The target is a PIN family toxin component of a toxin-antitoxin system from a Chloroflexota bacterium.

Target sequence: MTKFVTAVFDTNILVRLRLAKSKAIRKLWDALLAGEFELITSESILAELDRVLHYPRIFDSNRLSDESVAEFIDTLRRKAVLIEELYEVWRVDEDETDNMFLAAALETYADYLVSEDKHLRAIKYYHGVQIVGLAQFQKEIGL

Starting nanobody, numbered sequentially along the chain: DVQLQASGGGSVQAGGSLRLSCVASQNVSSFRTTGWYRQVPGSQRERVALIYGDSTFYAGSVEGRFTISRDNAKNSIYLQMNNLKPEDSAVYYCRATTTTLYWGQGTQVTVSS

This is the structural model for those sequences.
């Protein structure tokens, strides 16, 4: 990677990291653990992740356990930068869930919001934050 | 809880130099990242310079003119700004991260042509 970058991941990207089904995703996880980029997250984002990982179609189909979900979330708390929920940021009048990712990125002046969500991707740029897909983000950090 | 105190701003003519300082309430060697950001009223706050480990990173608009450094003995992070231009005029903020994020108060830099 030719630059050090700061990013927020949406819930679906974080789910992909937990499931680790492709070589590209596992390399991205390794890059996070090695500190090759700065991940920004929040307790609201982690709570959403916990809820989504417990959906039966994810939890049961991937044979997850409460312990493995908790371990993953604890790793994110240790490796990412957590922002506090008490700070008020701009709210985009679109999707309540999308607002929390944008809020985290805006409050921290993150370089990227990484999402495959069509609604977020259509925005492209929002107040200095680039909204990109997974493949583009991996390219930006040299993966 | 970490507190960051930024200082060193002021007015200079184009071509001049300033050195910004940011004093931390804890040892700066414990930070995961440290950096300087700037904001012109009505615009986005932008990253100017960053230290991660032993590596430094700069915005393209300041590369070659600005130097970020730290002094662990003084718990301080510095931004040496040389060959200043009017477009460098902004409020400058220092930022540090551990497992959470901290901002300093701004210090105004004004560069006149």
């Amino acid at each position: 990677m030719t630059k050090f970058v700061t990013a927020v991941f949406d819930t679906n990207i974080l789910v992909r990291l937990r499931l680790a089904k492709s070589k590209a995703i596992r390399k991205l996880w390794d890059a996070l653990l090695a500190g090759e980029f700065e991940l920004i997250t929040s307790e609201s984002i982690l709570a959403e992740l916990d809820r989504v990982l417990h959906y039966p179609r994810i939890f049961d189909s991937n044979r997850l356990s409460d312990e493995s979900v908790a371990e993953f979330i604890d790793t994110l708390r240790r490796k990412a930068v957590l922002i506090e929920e008490l700070y008020e940021v701009w709210r985009v009048d679109e999707d309540e869930t999308d607002n929390m990712f944008l809020a985290a990125a805006l409050e921290t002046y993150a370089d990227y919001l990484v999402s495959e969500d069509k609604h977020l991707r259509a925005i492209k740029y929002y107040h200095g934050v680039q909204i990109v897909g997974l493949a583009q983000f991996q390219k930006e950090i040299g993966l | 809880d970490v507190q960051l105190q930024a200082s060193g701003g002021g007015s200079v003519q184009a071509g001049g130099s300033l050195r910004l300082s940011c004093v931390a309430s804890q040892n700066v060697s414990s930070f995961r990242t440290t950096g300087w950001y700037r904001q012109v009223p009505g615009s986005q706050r932008e990253r100017v310079a960053l230290i991660y480990g032993d590596s430094t990173f700069y915005a393209g608009s300041v590369e070659g003119r600005f130097t970020i450094s730290r002094d662990n003995a003084k718990n301080s992070i510095y931004l040496q700004m040389n060959n200043l231009k009017p477009e460098d005029s902004a409020v400058y903020y220092c930022r540090a991260t551990t497992t959470t994020l901290y901002w300093g108060q701004g210090t105004q830099v004004t560069v006149s042509s």

All structures and binding outcomes here are computed predictions, with no experiment behind them.

## Mutant 1: F57V

F57V trades a CDR2 aromatic ring for a small branched side chain. The starting nanobody cannot be placed reliably on the target, so the contacts of its F57 are unknown. The predicted verdict is that the swap stabilizes binding, and the mutant becomes the baseline.

V57 only grazes target F4. With so little direct contact, the benefit may come from removing a bulky ring that hinders docking.

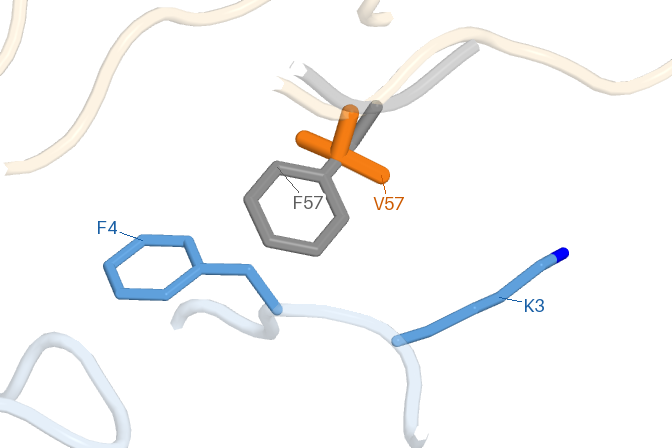
F57V beside target K3 and F4, with the old side chain in gray, the new one in orange and target residues in blue. These views use one predicted model apiece and draw its polar contacts as dashes; the discussion ignores those that don't recur across predictions.

## Mutant 2: T100R

T100R replaces a CDR3 threonine that hydrogen-bonds to the backbone of target L82. With this swap, modelled binding appears enhanced, and the baseline becomes F57V+T100R.

R100 loses the hydrogen bond and only brushes target V81, L82 and E84. Its positive charge may complement the acidic E84, although no salt bridge is seen.

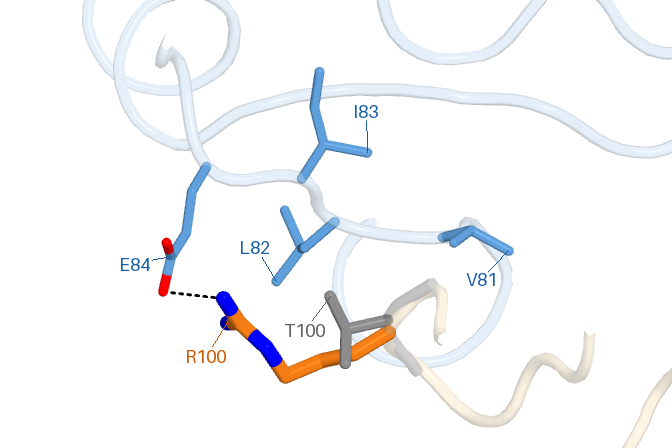
T100R with target V81, L82, I83 and E84.

## Mutant 3: Y52N

Y52N puts a small amide in place of a CDR2 tyrosine that rests against target F4. The prediction is a loss, and Y52 stays.

N52 still meets target F4 and adds a hydrogen bond to the backbone of target G35. That bond may not repay the cost of drawing a polar amide out of water and setting it beside a phenyl ring.

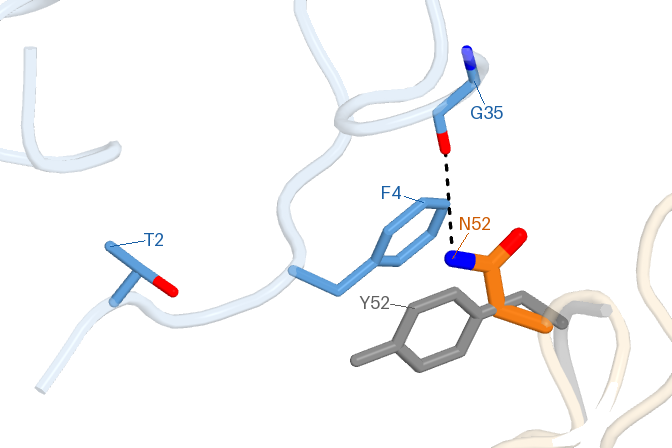
Y52N with target T2, F4 and G35.

## Mutant 4: T98N

T98N changes a CDR3 threonine in light contact with target V81. This mutant probably binds better, according to the prediction, and the baseline becomes F57V+T100R+T98N.

N98 skims target A80 and V81, which hardly explains the gain. Asparagine adopts backbone shapes that threonine disfavors, so it may suit the loop better.

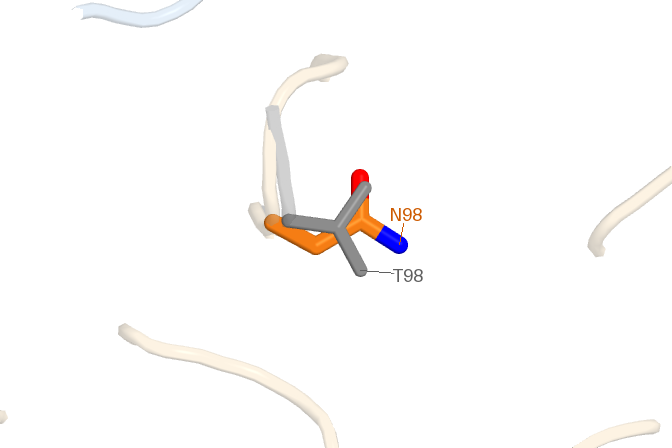
T98N, with no target residue near enough to draw.

## Mutant 5: L101S

L101S shortens a CDR3 leucine that lies against target T108. The predicted interaction suffers badly, so L101 is kept.

The mutant has no reliable placement on the target. Serine probably lacks the reach and nonpolar surface with which leucine covers that threonine.

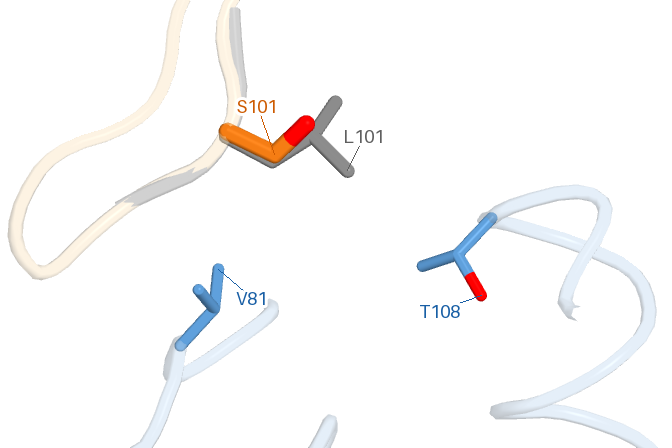
L101S overlaid on the baseline pose, with target V81 and T108.

## Mutant 6: T97K

T97K alters a CDR3 threonine that hydrogen-bonds to target E38 and sits against target V81. Judged against the baseline, the predicted hold is far looser, and the swap is dropped.

No dependable pose emerges. Although lysine could in principle pair with E38, it is probably too long for a spot where threonine supplies both a hydroxyl and a methyl group at short range.

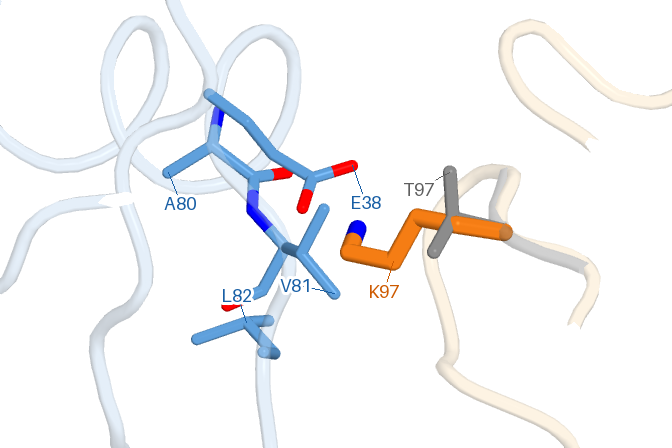
T97K overlaid on the baseline pose, with target E38, A80, V81 and L82.

## Mutant 7: Y52L

Y52L exchanges the CDR2 ring that contacts target F4 for an aliphatic side chain. The swap is computed to be strongly destabilizing for binding, and Y52 remains.

The nanobody no longer docks convincingly, leaving no contacts to inspect. Hydrophobicity alone seems insufficient here, and leucine's forked shape, which resembles asparagine's, may fit poorly.

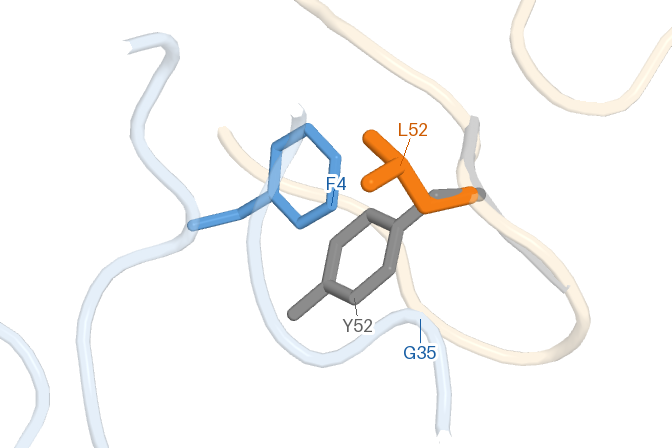
Y52L overlaid on the baseline pose, with target F4 and G35.

## Mutant 8: R32D

R32D reverses the charge of a CDR1 arginine that hydrogen-bonds to the backbone of target R78, K79 and A80 and leans on K79. In its presence, predicted binding appears greatly diminished, so the baseline stands.

D32 makes no lasting contact. Arginine probably donates its bonds to carbonyl oxygens exposed at the end of a target helix, which a short, negative side chain cannot do.

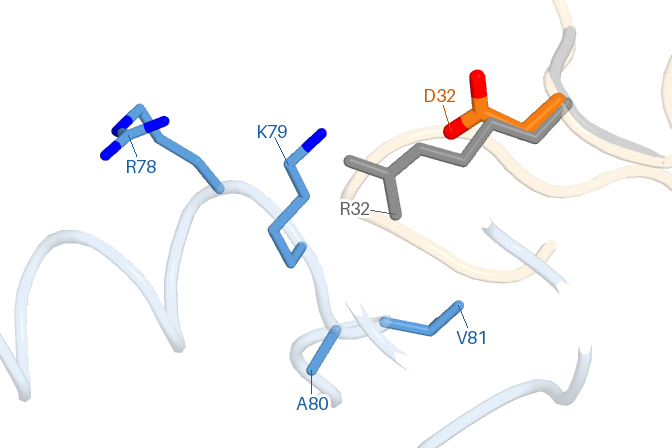
R32D with target R78, K79, A80 and V81.

## Mutant 9: Y52T

Y52T installs a small, hydroxyl-bearing residue where the CDR2 tyrosine meets target F4. The computed verdict is neutral, and the swap is not carried forward.

T52 preserves the contact with F4, so a ring appears dispensable. Threonine branches closer to the backbone than leucine or asparagine, which may let it fit where they do not.

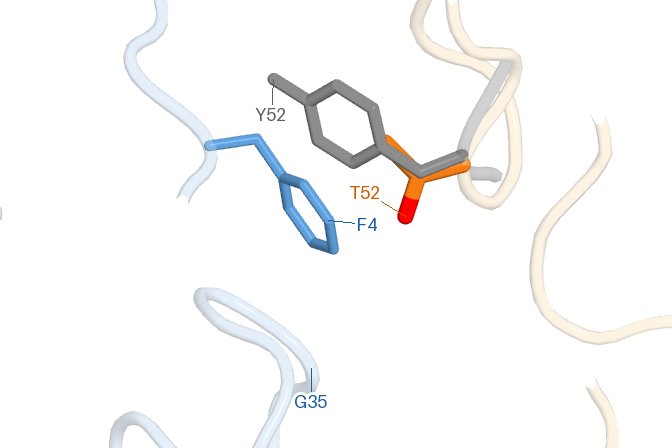
Y52T with target F4 and G35.

## Mutant 10: R32V

R32V places a compact nonpolar residue where the CDR1 arginine bonds to the backbone of target R78, K79 and A80. The mutant is expected to bind worse, and R32 is retained.

V32 finds no stable partner on the target. Since an uncharged replacement also loses, aspartate's negative charge is unlikely to be the whole problem at this position.

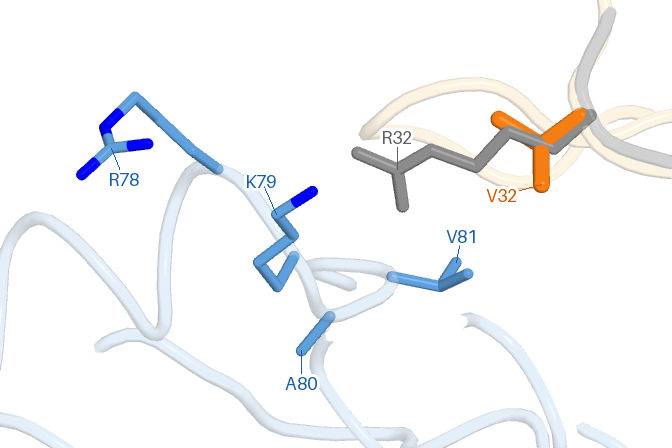
R32V with target R78, K79, A80 and V81.

## Mutant 11: L50Y

L50Y enlarges a CDR2 leucine nestled against target F4. The modelled interaction suffers heavily, and L50 stays.

Y50 keeps the F4 contact and gains a hydrogen bond to target E38, so the contacts alone do not explain the loss. The larger ring may crowd the interface or disturb the bond between E38 and binder T97.

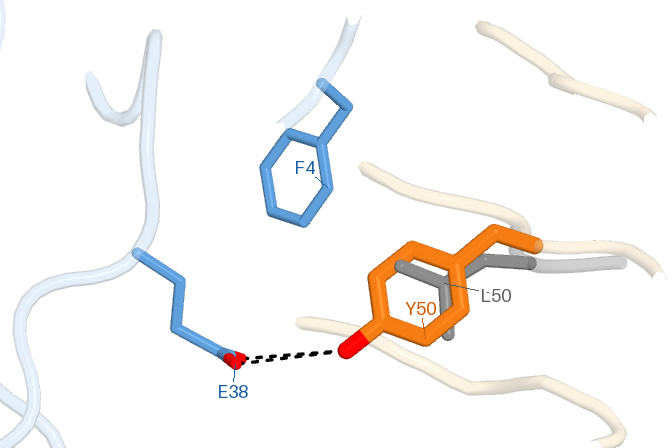
L50Y with target F4 and E38.

## Mutant 12: R100V

R100V replaces the CDR3 arginine that lightly touches target V81, L82 and E84. Compared with the baseline, the computed grip is much looser, so R100 is kept.

The mutant cannot be positioned with confidence. Valine and the original threonine are both uncharged and branched near the backbone, and both trail arginine, suggesting that charge or flexibility matters. Valine also lacks threonine's hydroxyl.

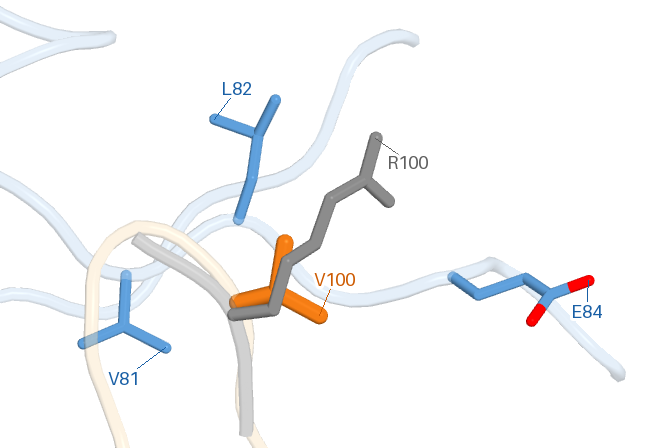
R100V with target V81, L82 and E84.

## Mutant 13: R32G

R32G removes the CDR1 side chain that reaches the backbone of target R78, K79 and A80. The predicted effect on binding is severely destabilizing, and the baseline is unchanged.

G32 has no persistent target contact. Glycine has no side chain to clash, so the loss probably reflects the missing arginine bonds, perhaps together with a floppier loop.

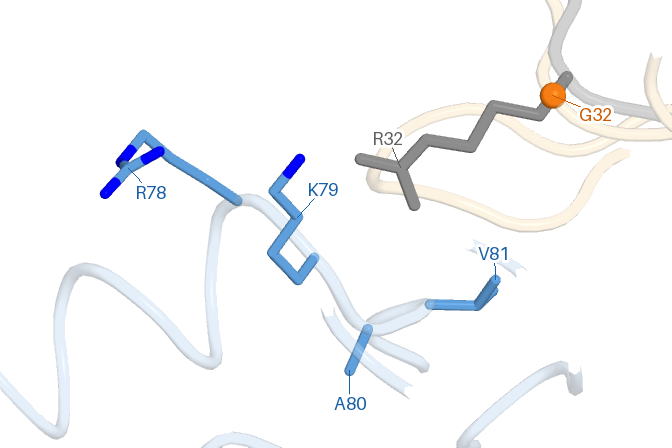
R32G with target R78, K79, A80 and V81.

## Mutant 14: Y52F

Y52F takes the hydroxyl off the CDR2 tyrosine lying against target F4. The mutant is predicted to bind about equally well, and the baseline keeps Y52.

F52 maintains the contact with F4, suggesting that the hydroxyl contributes little.

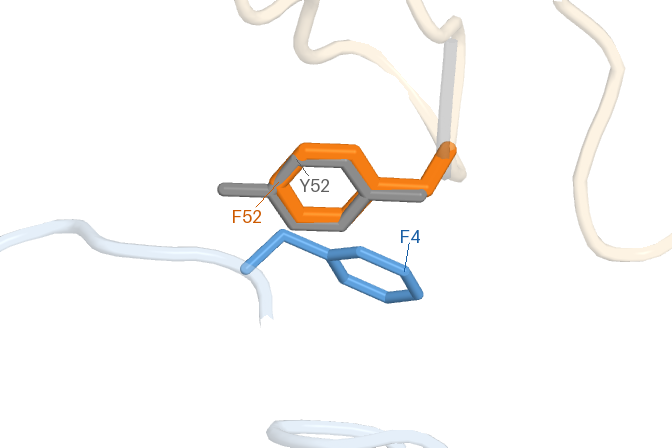
Y52F with target F4.

## Mutant 15: R32I

R32I substitutes a bulky hydrophobic residue for the CDR1 arginine that rests on target K79 and bonds to the backbone from R78 to A80. The prediction is a large loss, and R32 stays.

I32 holds no steady contact, so nonpolar bulk apparently cannot replace arginine's hydrogen-bond donors. The contacts do not show why valine costs less than the other replacements.

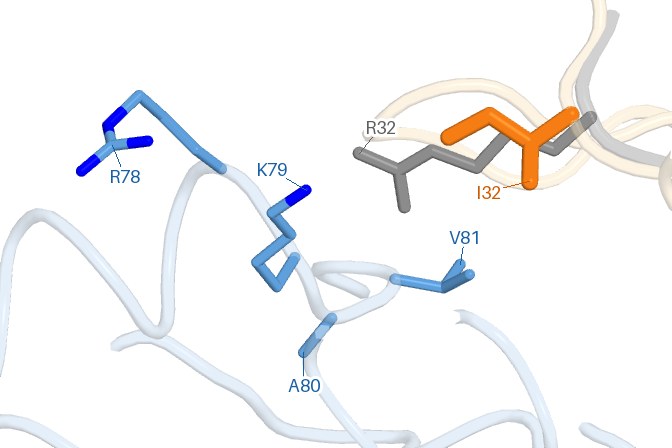
R32I with target R78, K79, A80 and V81.

## What the target wants

The best design is F57V+T98N+T100R. It is predicted to bind far better than the start, with moderate confidence in the modelled interface.

Final sequence: DVQLQASGGGSVQAGGSLRLSCVASQNVSSFRTTGWYRQVPGSQRERVALIYGDSTVYAGSVEGRFTISRDNAKNSIYLQMNNLKPEDSAVYYCRATNTRLYWGQGTQVTVSS

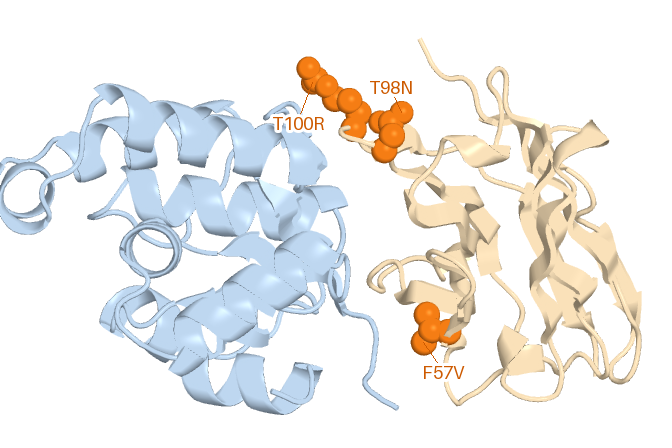
The final complex, with the target in pale blue, the binder in pale orange and the side chains from F57V+T98N+T100R as orange spheres.

The predictions favor arginine at binder position 32, bonding to the backbone of target R78, K79 and A80. Aspartate, glycine, valine and isoleucine all forfeit that anchor.

In CDR3, they favor compact T97 against target E38 and V81, and hydrophobic L101 against target T108. Lysine at 97 and serine at 101 are best avoided. Binder N98 and R100 are preferred despite their faint contacts, and valine at 100 is costly, so a light touch does not make a position free to change.

Around target F4, shape seems to matter more than hydrophobicity alone. The predictions prefer valine to phenylalanine at binder position 57 and leucine to tyrosine at 50. Position 52 accepts tyrosine, phenylalanine or threonine, but not asparagine or leucine. An added hydrogen bond is no assurance of a gain here, as both Y52N and L50Y make one and lose.

The rest of the modelled interface is untested by swaps. Binder R95 forms a salt bridge with target E38, while binder R47 forms one with target D111 and bonds to the backbone of target F4. Binder T99 pairs backbone to backbone with target L82. Binder T33 rests on target F4, binder Q44 on target H127, and binder R45 and W103 on target Y109. The predicted structure supports preserving these contacts, though their individual worth is unknown.